# Reading an antibody's interface with a bacterial peroxiredoxin

The target is a bacterial thioredoxin-dependent peroxiredoxin.

Target sequence: MNTPTLLSPGEQSPSFDFRYANGLHGHTDELTGPYLVYFYPRDDTPGCTKEACAFRDKFSDFNEAGLTVIGVSCDDEISHDKFRQKFNLPFPLVADTDQTLVNAFGVWGMKKFMGKEYEGIHRISFLVGPDGVILKTYPKVKPDEHAEEVLRDAHAHF

Starting antibody Fv, numbered sequentially along each chain: VH: EVQLLESGGGLVQPGGSLRLSCAVSGITFSRYDFNWVRQAPGKGLEWIGIIYSSGGTNYATWAKGRFTISRDNSKNTVYLQMNSLRAEDTAVYYCARVSVDRERAEPSALWGQGTLVTVSS VL: DIQMTQSPSSVSASVGDRVTITCQSSPSDEEVFVSWYQQKPGKAPKLLIYEDDELASGVPSRFSGSGSGTDFTLTISSLQPEDFATYYCGGDSSSSSVATFGGGTKVEIK

Folding the sequences together gives this model.
Amino acid sequence: MNTPTLLSPGEQSPSFDFRYANGLHGHTDELTGPYLVYFYPRDDTPGCTKEACAFRDKFSDFNEAGLTVIGVSCDDEISHDKFRQKFNLPFPLVADTDQTLVNAFGVWGMKKFMGKEYEGIHRISFLVGPDGVILKTYPKVKPDEHAEEVLRDAHAHF
Amino acid sequence: EVQLLESGGGLVQPGGSLRLSCAVSGITFSRYDFNWVRQAPGKGLEWIGIIYSSGGTNYATWAKGRFTISRDNSKNTVYLQMNSLRAEDTAVYYCARVSVDRERAEPSALWGQGTLVTVSS
Amino acid sequence: DIQMTQSPSSVSASVGDRVTITCQSSPSDEEVFVSWYQQKPGKAPKLLIYEDDELASGVPSRFSGSGSGTDFTLTISSLQPEDFATYYCGGDSSSSSVATFGGGTKVEIK
């Protein structure tokens, strides 16, 4: 059984490319402020939708705090485009189809069902400071509380 | 179409033994994992154990030592051997195929109809 | 083995009601993956929710799961006639390959 190791506060966040909702290219090394990387299992499921919509609803507050929100799942770009359009999500969704990011952050791991083991994305988030260093890891995210939680933490740090 | 059919239930005296069968059709049997789950009349579900495609097993603590799950890939059949039976073992016994859809990473269980075991003098 | 303590044992409700069923896992230091099942008389259980809050394919959106740590909830937002059934939670320990069911909750017409 191969359980990946989560990145911890004080470690450097892996760098990656993303695309803003308006289509422009972005890269985490080019961000001048802090950012949140939130991993979610799957587009357009109730829990993932609830989480994404909560971030959307507070998007102006995050912008005022200078915090960039970035969602990551292993869904492809077509699925992300549909999900973003359906719920009017104003932040990037990264298509980690080769599982590079989920493994680098340590969020891909074992899950269980009726005694059977299988692998998938664990719902985990990382608050990253302007210097690219992880400030806080959220190892057990509650979808309908997480956006407010992150906003409070951003205000306390920045 | 995948089907699971349990058989071998019936009346047995306390202290006795019984072997249940779960015949599986419509799939490549050897690649799948299977559960046994029981339900006493009017009561809740109780997980017994799992047998993996490798032949490995895991059991609920209460079942260890009395219940043994095995499989015969040549007959597409899973077995539950029950020994030292007691009145509280009276239940409907279900087998279930447990699988995960790789593309969706979604687990699922496909259940048989169940077979009734009655332990009574 | 982990234990899944489910409550209430029964609920009397009307069509259109919001129904909430809870499960608590123990011991509290054991992380679990929670699933929810619906069972009608004479039938095998049907999976509703897996991985605490993920809706299984083909299950109506009025069903939802929530919770973390040791406290988990199944909610039916607006009860329908076909939802009168018995509901079970199931837990899989993160540290072992043993699964456990809760005691069940019977949802009855009022």

Every structure and binding outcome here comes from computation, not measurement.

## Light-chain Y50L + D53W + S97R

Suppose we introduce light-chain Y50L + D53W + S97R: what happens to predicted binding? It stays about level, so the starting design remains the reference against which variants are compared.

In CDR-L2, D53 forms a salt bridge with target R123, which tryptophan trades for packing against target P143. In CDR-L3, arginine turns the hydrogen bond between S97 and target E117 into a salt bridge. Framework position 50 only grazes the target with either residue. The gains and losses may simply cancel.

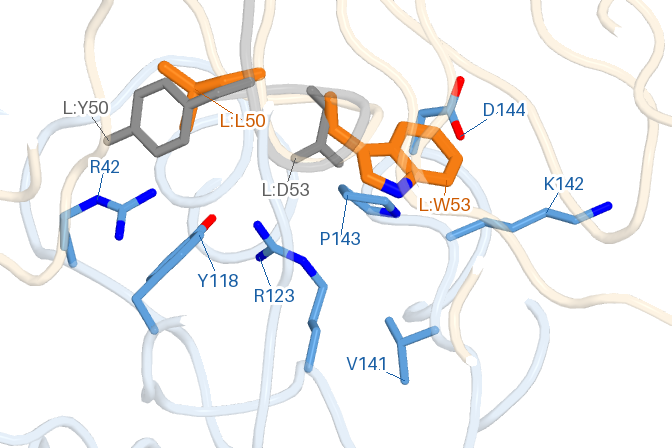
Light-chain D53W and Y50L near target R42, Y118, R123 and P143, with old side chains gray, new ones orange and target residues blue. The close-ups each come from a single predicted structure, whose polar contacts are dashed; a bond that most other predictions lack is treated as absent in the text.

## Heavy-chain P107F + light-chain D53Y + A99S

Is heavy-chain P107F + light-chain D53Y + A99S predicted to be better, worse or a tie? Better, and this variant becomes the reference.

Heavy-chain 107, in CDR-H3, lies against target F113 and Y118 before and after, but phenylalanine offers those rings a broad aromatic surface that proline lacks. Light-chain Y53 gives up the salt bridge to target R123 and settles against target G47 and P143. Light-chain 99, in CDR-L3, keeps touching target M114. Fuller packing is a plausible explanation, though no single swap can take the credit.

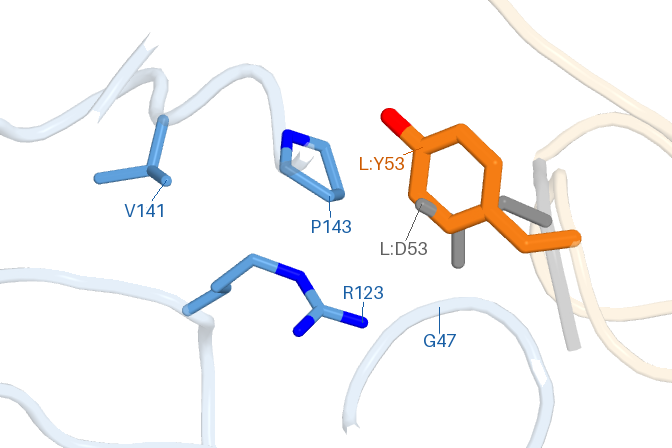
Light-chain D53Y with target G47, R123, V141 and P143.

## Heavy-chain V100N + S108Q + light-chain E31R

Is heavy-chain V100N + S108Q + light-chain E31R predicted to bind less well than the reference? Yes, less well, so these swaps are dropped.

In CDR-H3, V100 rests against target F113, K116 and Y118, and the more polar asparagine loses F113. Nearby, heavy-chain R102 loses target Y118, while position 108 stays marginal. In CDR-L1, E31 brushes target H122, but arginine finds no lasting partner. Thinner packing around the target's rings may be the cost, as may added positive charge near a lysine-rich surface.

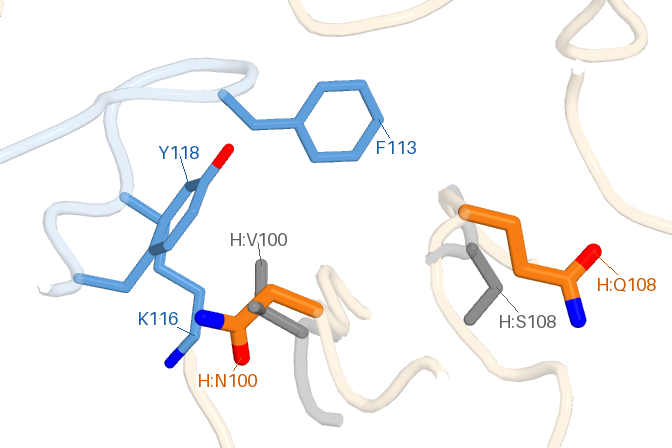
Heavy-chain V100N and S108Q with target F113, K116 and Y118.

## Heavy-chain V98R

How does predicted affinity change with heavy-chain V98R? It falls, and valine stays.

This CDR-H3 valine nestles against target F113, M114 and K116, whereas arginine keeps only F113. Its neighbors suffer too, with heavy-chain N35 no longer packing against target M114 and heavy-chain V100 leaving target F113. Since this swap comes alone, the lesson is clearer: a long, positive side chain probably fits poorly in a greasy patch bordered by a lysine.

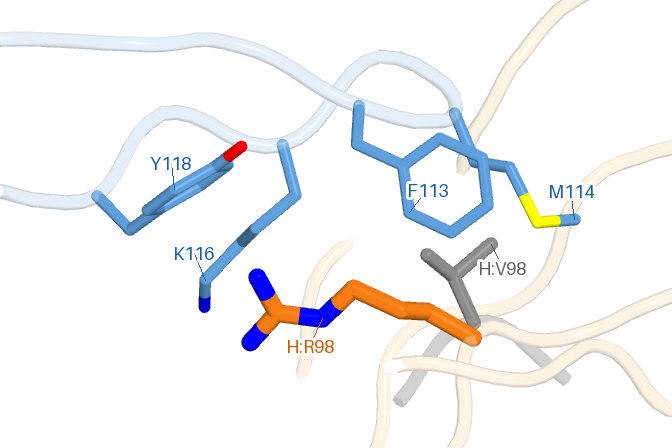
Heavy-chain V98R with target F113, M114, K116 and Y118.

## Heavy-chain Y52W + light-chain Y53N + S99A

Does heavy-chain Y52W + light-chain Y53N + S99A bring a predicted gain in affinity? No, it reduces predicted affinity, and the reference stands.

Heavy-chain 52, in CDR-H2, keeps its hydrogen bond to the backbone of target G115, and light-chain 99 still touches target M114. The visible losses surround light-chain 53: the smaller asparagine reaches target P143 but not G47, and light-chain S68 slips off target K142. The tyrosine ring may fill this edge better, although the other swaps could contribute.

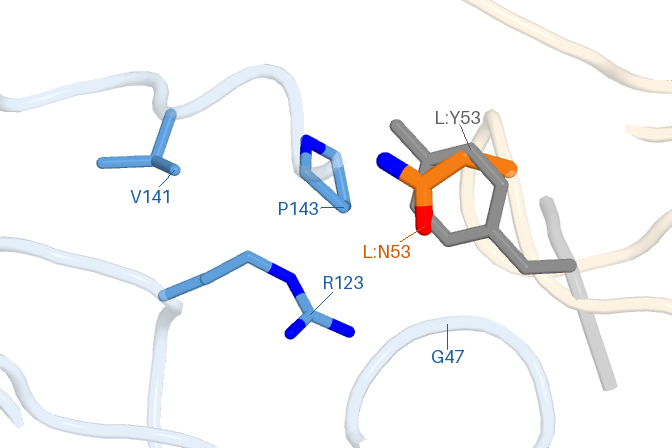
Light-chain Y53N with target G47, R123, V141 and P143.

## Heavy-chain Y52R + V98F + R102L

Would you expect heavy-chain Y52R + V98F + R102L to make the antibody stick better? Yes, predicted binding improves, and all three swaps enter the reference.

R52 preserves the hydrogen bond to the target's G115 backbone and adds a salt bridge with target E117. F98 leaves target K116 but sets a large nonpolar ring against target F113 and M114. In CDR-H3, L102 keeps target Y118 while giving up arginine's contacts with target E119.

Elsewhere, light-chain S99 gains a hydrogen bond to the target's G115 backbone, and light-chain F101 meets target M114. The new charge pair and the tighter enclosure of the methionine could both help.

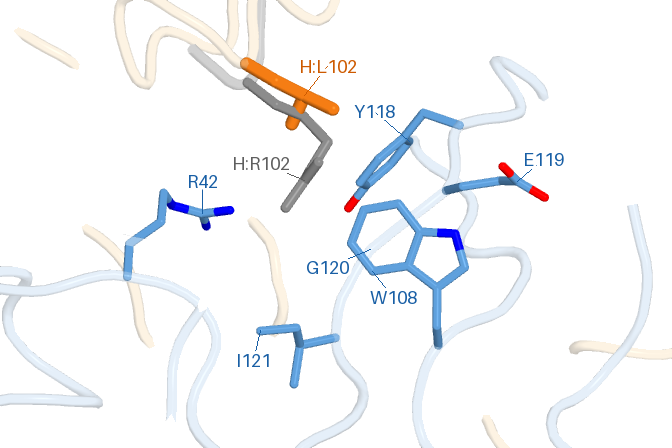
Heavy-chain R102L with target R42, W108, Y118 and E119.

## Heavy-chain I50F + F98L + L102I

What happens to predicted binding if we introduce heavy-chain I50F + F98L + L102I? It decreases, so none is kept.

Leucine at 98 touches target M114 and K116 but loses F113, as do heavy-chain V100 and light-chain S35. In CDR-H2, F50 adds target K116 to its contact with G115, while heavy-chain R52 loses its hydrogen bond to that glycine. I102 holds target Y118 and gains a backbone hydrogen bond to target R42. The new contacts apparently do not repay the loosening around F113 and G115.

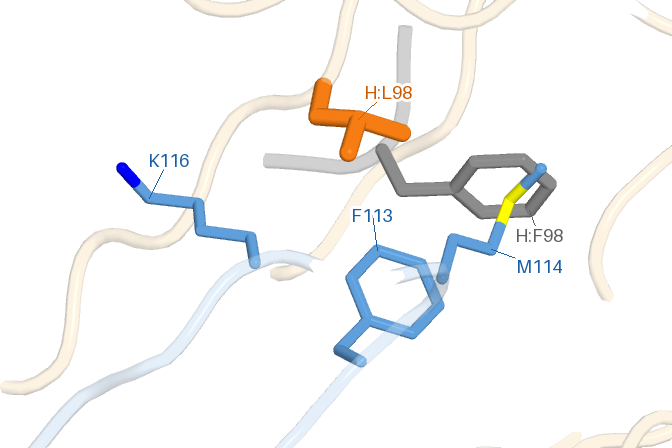
Heavy-chain F98L with target F113, M114 and K116.

## Light-chain D52E

Would the prediction for light-chain D52E be better, worse or a tie? Better, and E52 joins the reference.

This CDR-L2 swap keeps the negative charge and lengthens the side chain by one carbon. Neither the reference's aspartate nor the new glutamate touches the target consistently, and neighboring light-chain E51 stops packing against target Y118. The contacts do not explain this gain.

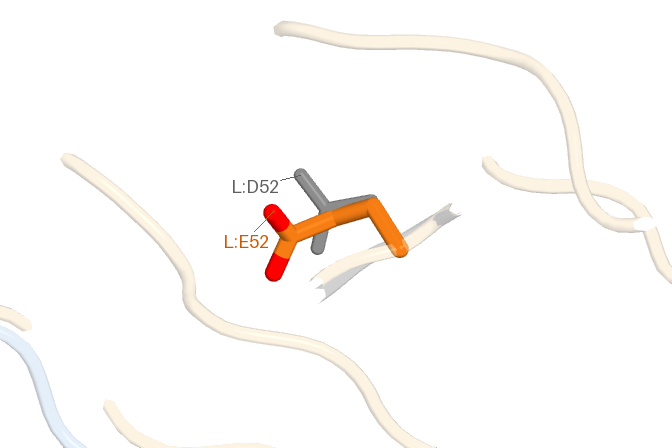
Light-chain D52E, with no target residue close enough to be drawn.

## Heavy-chain A105D + light-chain E31N + D92W

Is predicted binding weaker with heavy-chain A105D + light-chain E31N + D92W? Yes, far weaker, and the reference is unchanged.

The variant cannot be placed reliably on the target, so we can only read what the old residues do. In CDR-L3, D92 lies against target K112 and M114 and hydrogen-bonds to the backbone of M114 and G115. Bulky tryptophan is unlikely to reproduce that grip. Light-chain E31 hydrogen-bonds to target H122, while heavy-chain A105, in CDR-H3, only skims target R42. Losing D92 is the leading suspect, but it is not tested alone.

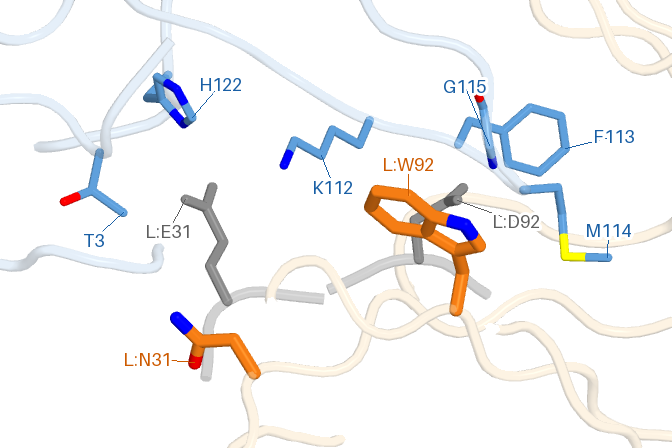
Light-chain D92W and E31N with target K112, M114, G115 and H122.

## Heavy-chain L102K + S108E + light-chain G91M

How does predicted affinity respond to heavy-chain L102K + S108E + light-chain G91M? It holds roughly steady, and we keep the reference.

Lysine at heavy-chain 102 leaves target Y118 for target W108 and E119, perhaps an even exchange. Heavy-chain 108 remains at the fringe of target F113, and light-chain 91, in CDR-L3, at the fringe of target M114. Larger side chains here create no firm new contact.

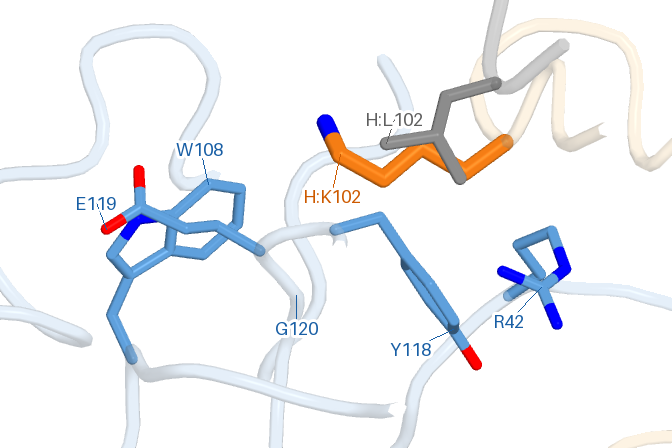
Heavy-chain L102K with target R42, W108, Y118 and E119.

## Heavy-chain F98V + light-chain E31Q + D92I

Is heavy-chain F98V + light-chain E31Q + D92I predicted to gain affinity? No, predicted affinity drops sharply, and the swaps are discarded.

Again, no dependable bound arrangement emerges. Valine removes the heavy-chain ring beside target F113 and M114, but earlier references manage with valine there. That points toward the light chain, where isoleucine's side chain cannot make D92's hydrogen bonds to the target backbone. However, both variants that replace D92 also remove the charge of E31, the partner of target H122, so their roles cannot be separated.

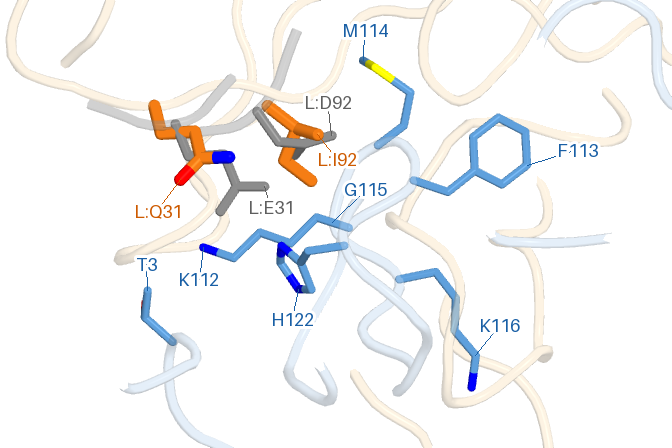
Light-chain D92I and E31Q, laid onto the reference's pose, with target K112, M114, G115 and H122.

## Heavy-chain F107I

Would heavy-chain F107I help the antibody stick, in your view? No, it makes predicted binding much worse, so phenylalanine stays.

Isoleucine still touches target F113 and Y118, but the surrounding interface shifts. Heavy-chain R52 loses its salt bridge with target E117, heavy-chain V100 leaves target F113, and light-chain E31 loses its bond to target H122. Fresh contacts with target M114 and K116 do not compensate. Being hydrophobic is apparently not enough here: a flat ring probably fits the target's aromatic pair better than a branched chain does.

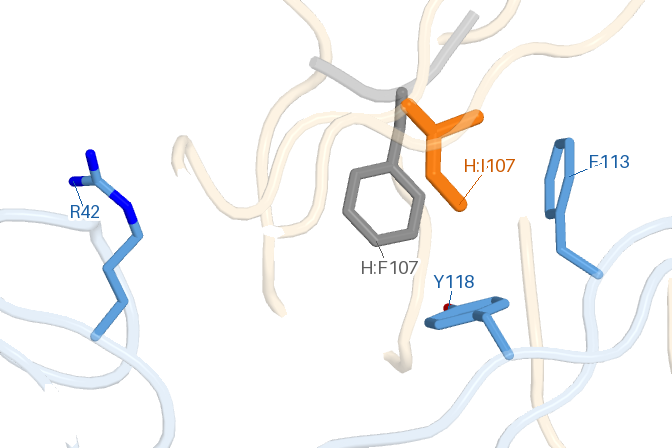
Heavy-chain F107I with target R42, F113 and Y118.

## Light-chain S93E

If we introduce light-chain S93E, what happens to predicted binding? It stays about where it is, and the reference keeps serine.

This CDR-L3 residue hydrogen-bonds to target K112 through its own backbone, which glutamate does just as serine does. Light-chain S94 picks up a similar bond, but the new charge forms no salt bridge. A contact made by the backbone can plausibly tolerate a different side chain.

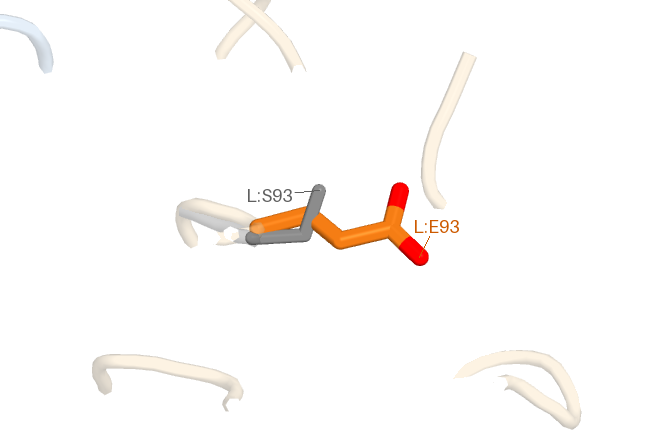
Light-chain S93E, with no target residue near enough to be shown.

## Heavy-chain F98Y + light-chain G90Y + S97N

Does heavy-chain F98Y + light-chain G90Y + S97N come out better, worse or tied in the prediction? Far worse, and nothing is carried forward.

Heavy-chain Y98 still meets target F113 and M114, but brings a hydroxyl into that nonpolar patch. In CDR-L3, Y90 presses against target M114, which glycine only approaches, while position 97 stays peripheral. Despite some new contacts, the bonds from heavy-chain R52 to target E117 and light-chain E31 to target H122 disappear. Crowding around M114 may be displacing the antibody, though no swap is isolated.

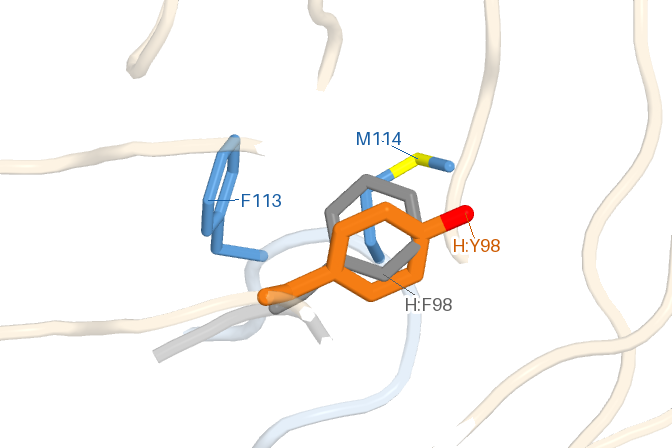
Heavy-chain F98Y with target F113 and M114.

## Heavy-chain I50D + R52Y + S108W

Is heavy-chain I50D + R52Y + S108W expected to bind less well than the reference? Yes, less well, so the reference holds.

Aspartate at 50 largely loses isoleucine's packing against target G115. Tyrosine at 52 gives up both the salt bridge to target E117 and the hydrogen bond to G115, a bond it does make in earlier designs with I50. Heavy-chain N35 also releases the target's M114 backbone, and even tryptophan at 108 hardly reaches target F113. A weakened hold on this target loop is the likely cause.

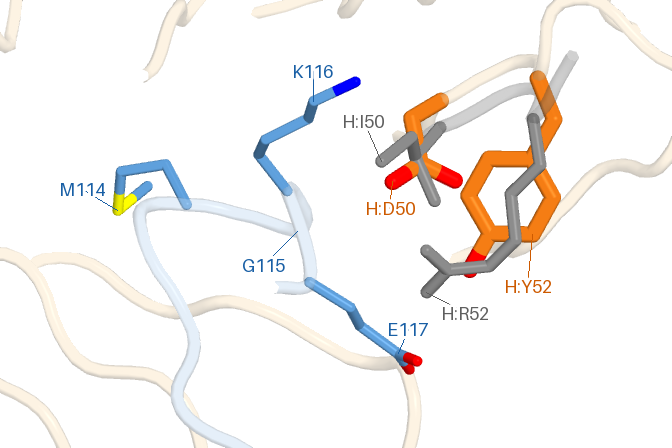
Heavy-chain R52Y and I50D with target M114, G115, K116 and E117.

## The resulting design

The best design carries heavy-chain Y52R + V98F + R102L + P107F and light-chain D52E + D53Y + A99S. It is predicted to bind far better than the start, with a confidently modelled interface.

Final sequence: VH: EVQLLESGGGLVQPGGSLRLSCAVSGITFSRYDFNWVRQAPGKGLEWIGIIRSSGGTNYATWAKGRFTISRDNSKNTVYLQMNSLRAEDTAVYYCARFSVDLERAEFSALWGQGTLVTVSS VL: DIQMTQSPSSVSASVGDRVTITCQSSPSDEEVFVSWYQQKPGKAPKLLIYEEYELASGVPSRFSGSGSGTDFTLTISSLQPEDFATYYCGGDSSSSSVSTFGGGTKVEIK

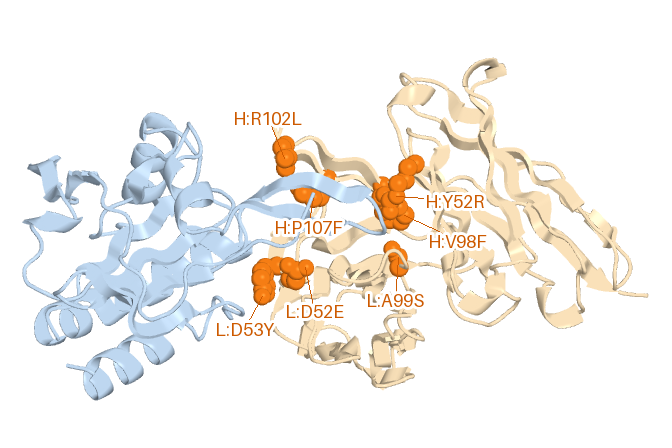
The whole final complex, with the target pale blue, the antibody pale orange and the side chains that differ from the start as orange spheres.

## What this target wants from a binder

The predictions favor a close, nonpolar fit around target F113, M114 and Y118. Phenylalanine at heavy-chain 107 has the most direct support, with phenylalanine at heavy-chain 98 and valine at heavy-chain 100 alongside it.

They also favor polar partners for the target's M114–G115 backbone: heavy-chain N35 and R52, and light-chain D92 and S99. Around this center, the favored design pairs heavy-chain R52 with target E117, and sets acidic light-chain E31, E51 and E54 against target H122, R42, K111 and R123. Light-chain Y53 covers target P143, and glutamate is preferred at light-chain 52 for reasons the contacts do not reveal.

The predictions argue against arginine at heavy-chain 98 and isoleucine at heavy-chain 107. Less certainly, because those swaps come in groups, they discourage replacing light-chain D92 and E31 or crowding target M114. New side chains at heavy-chain 108 and light-chain 93 show no predicted benefit.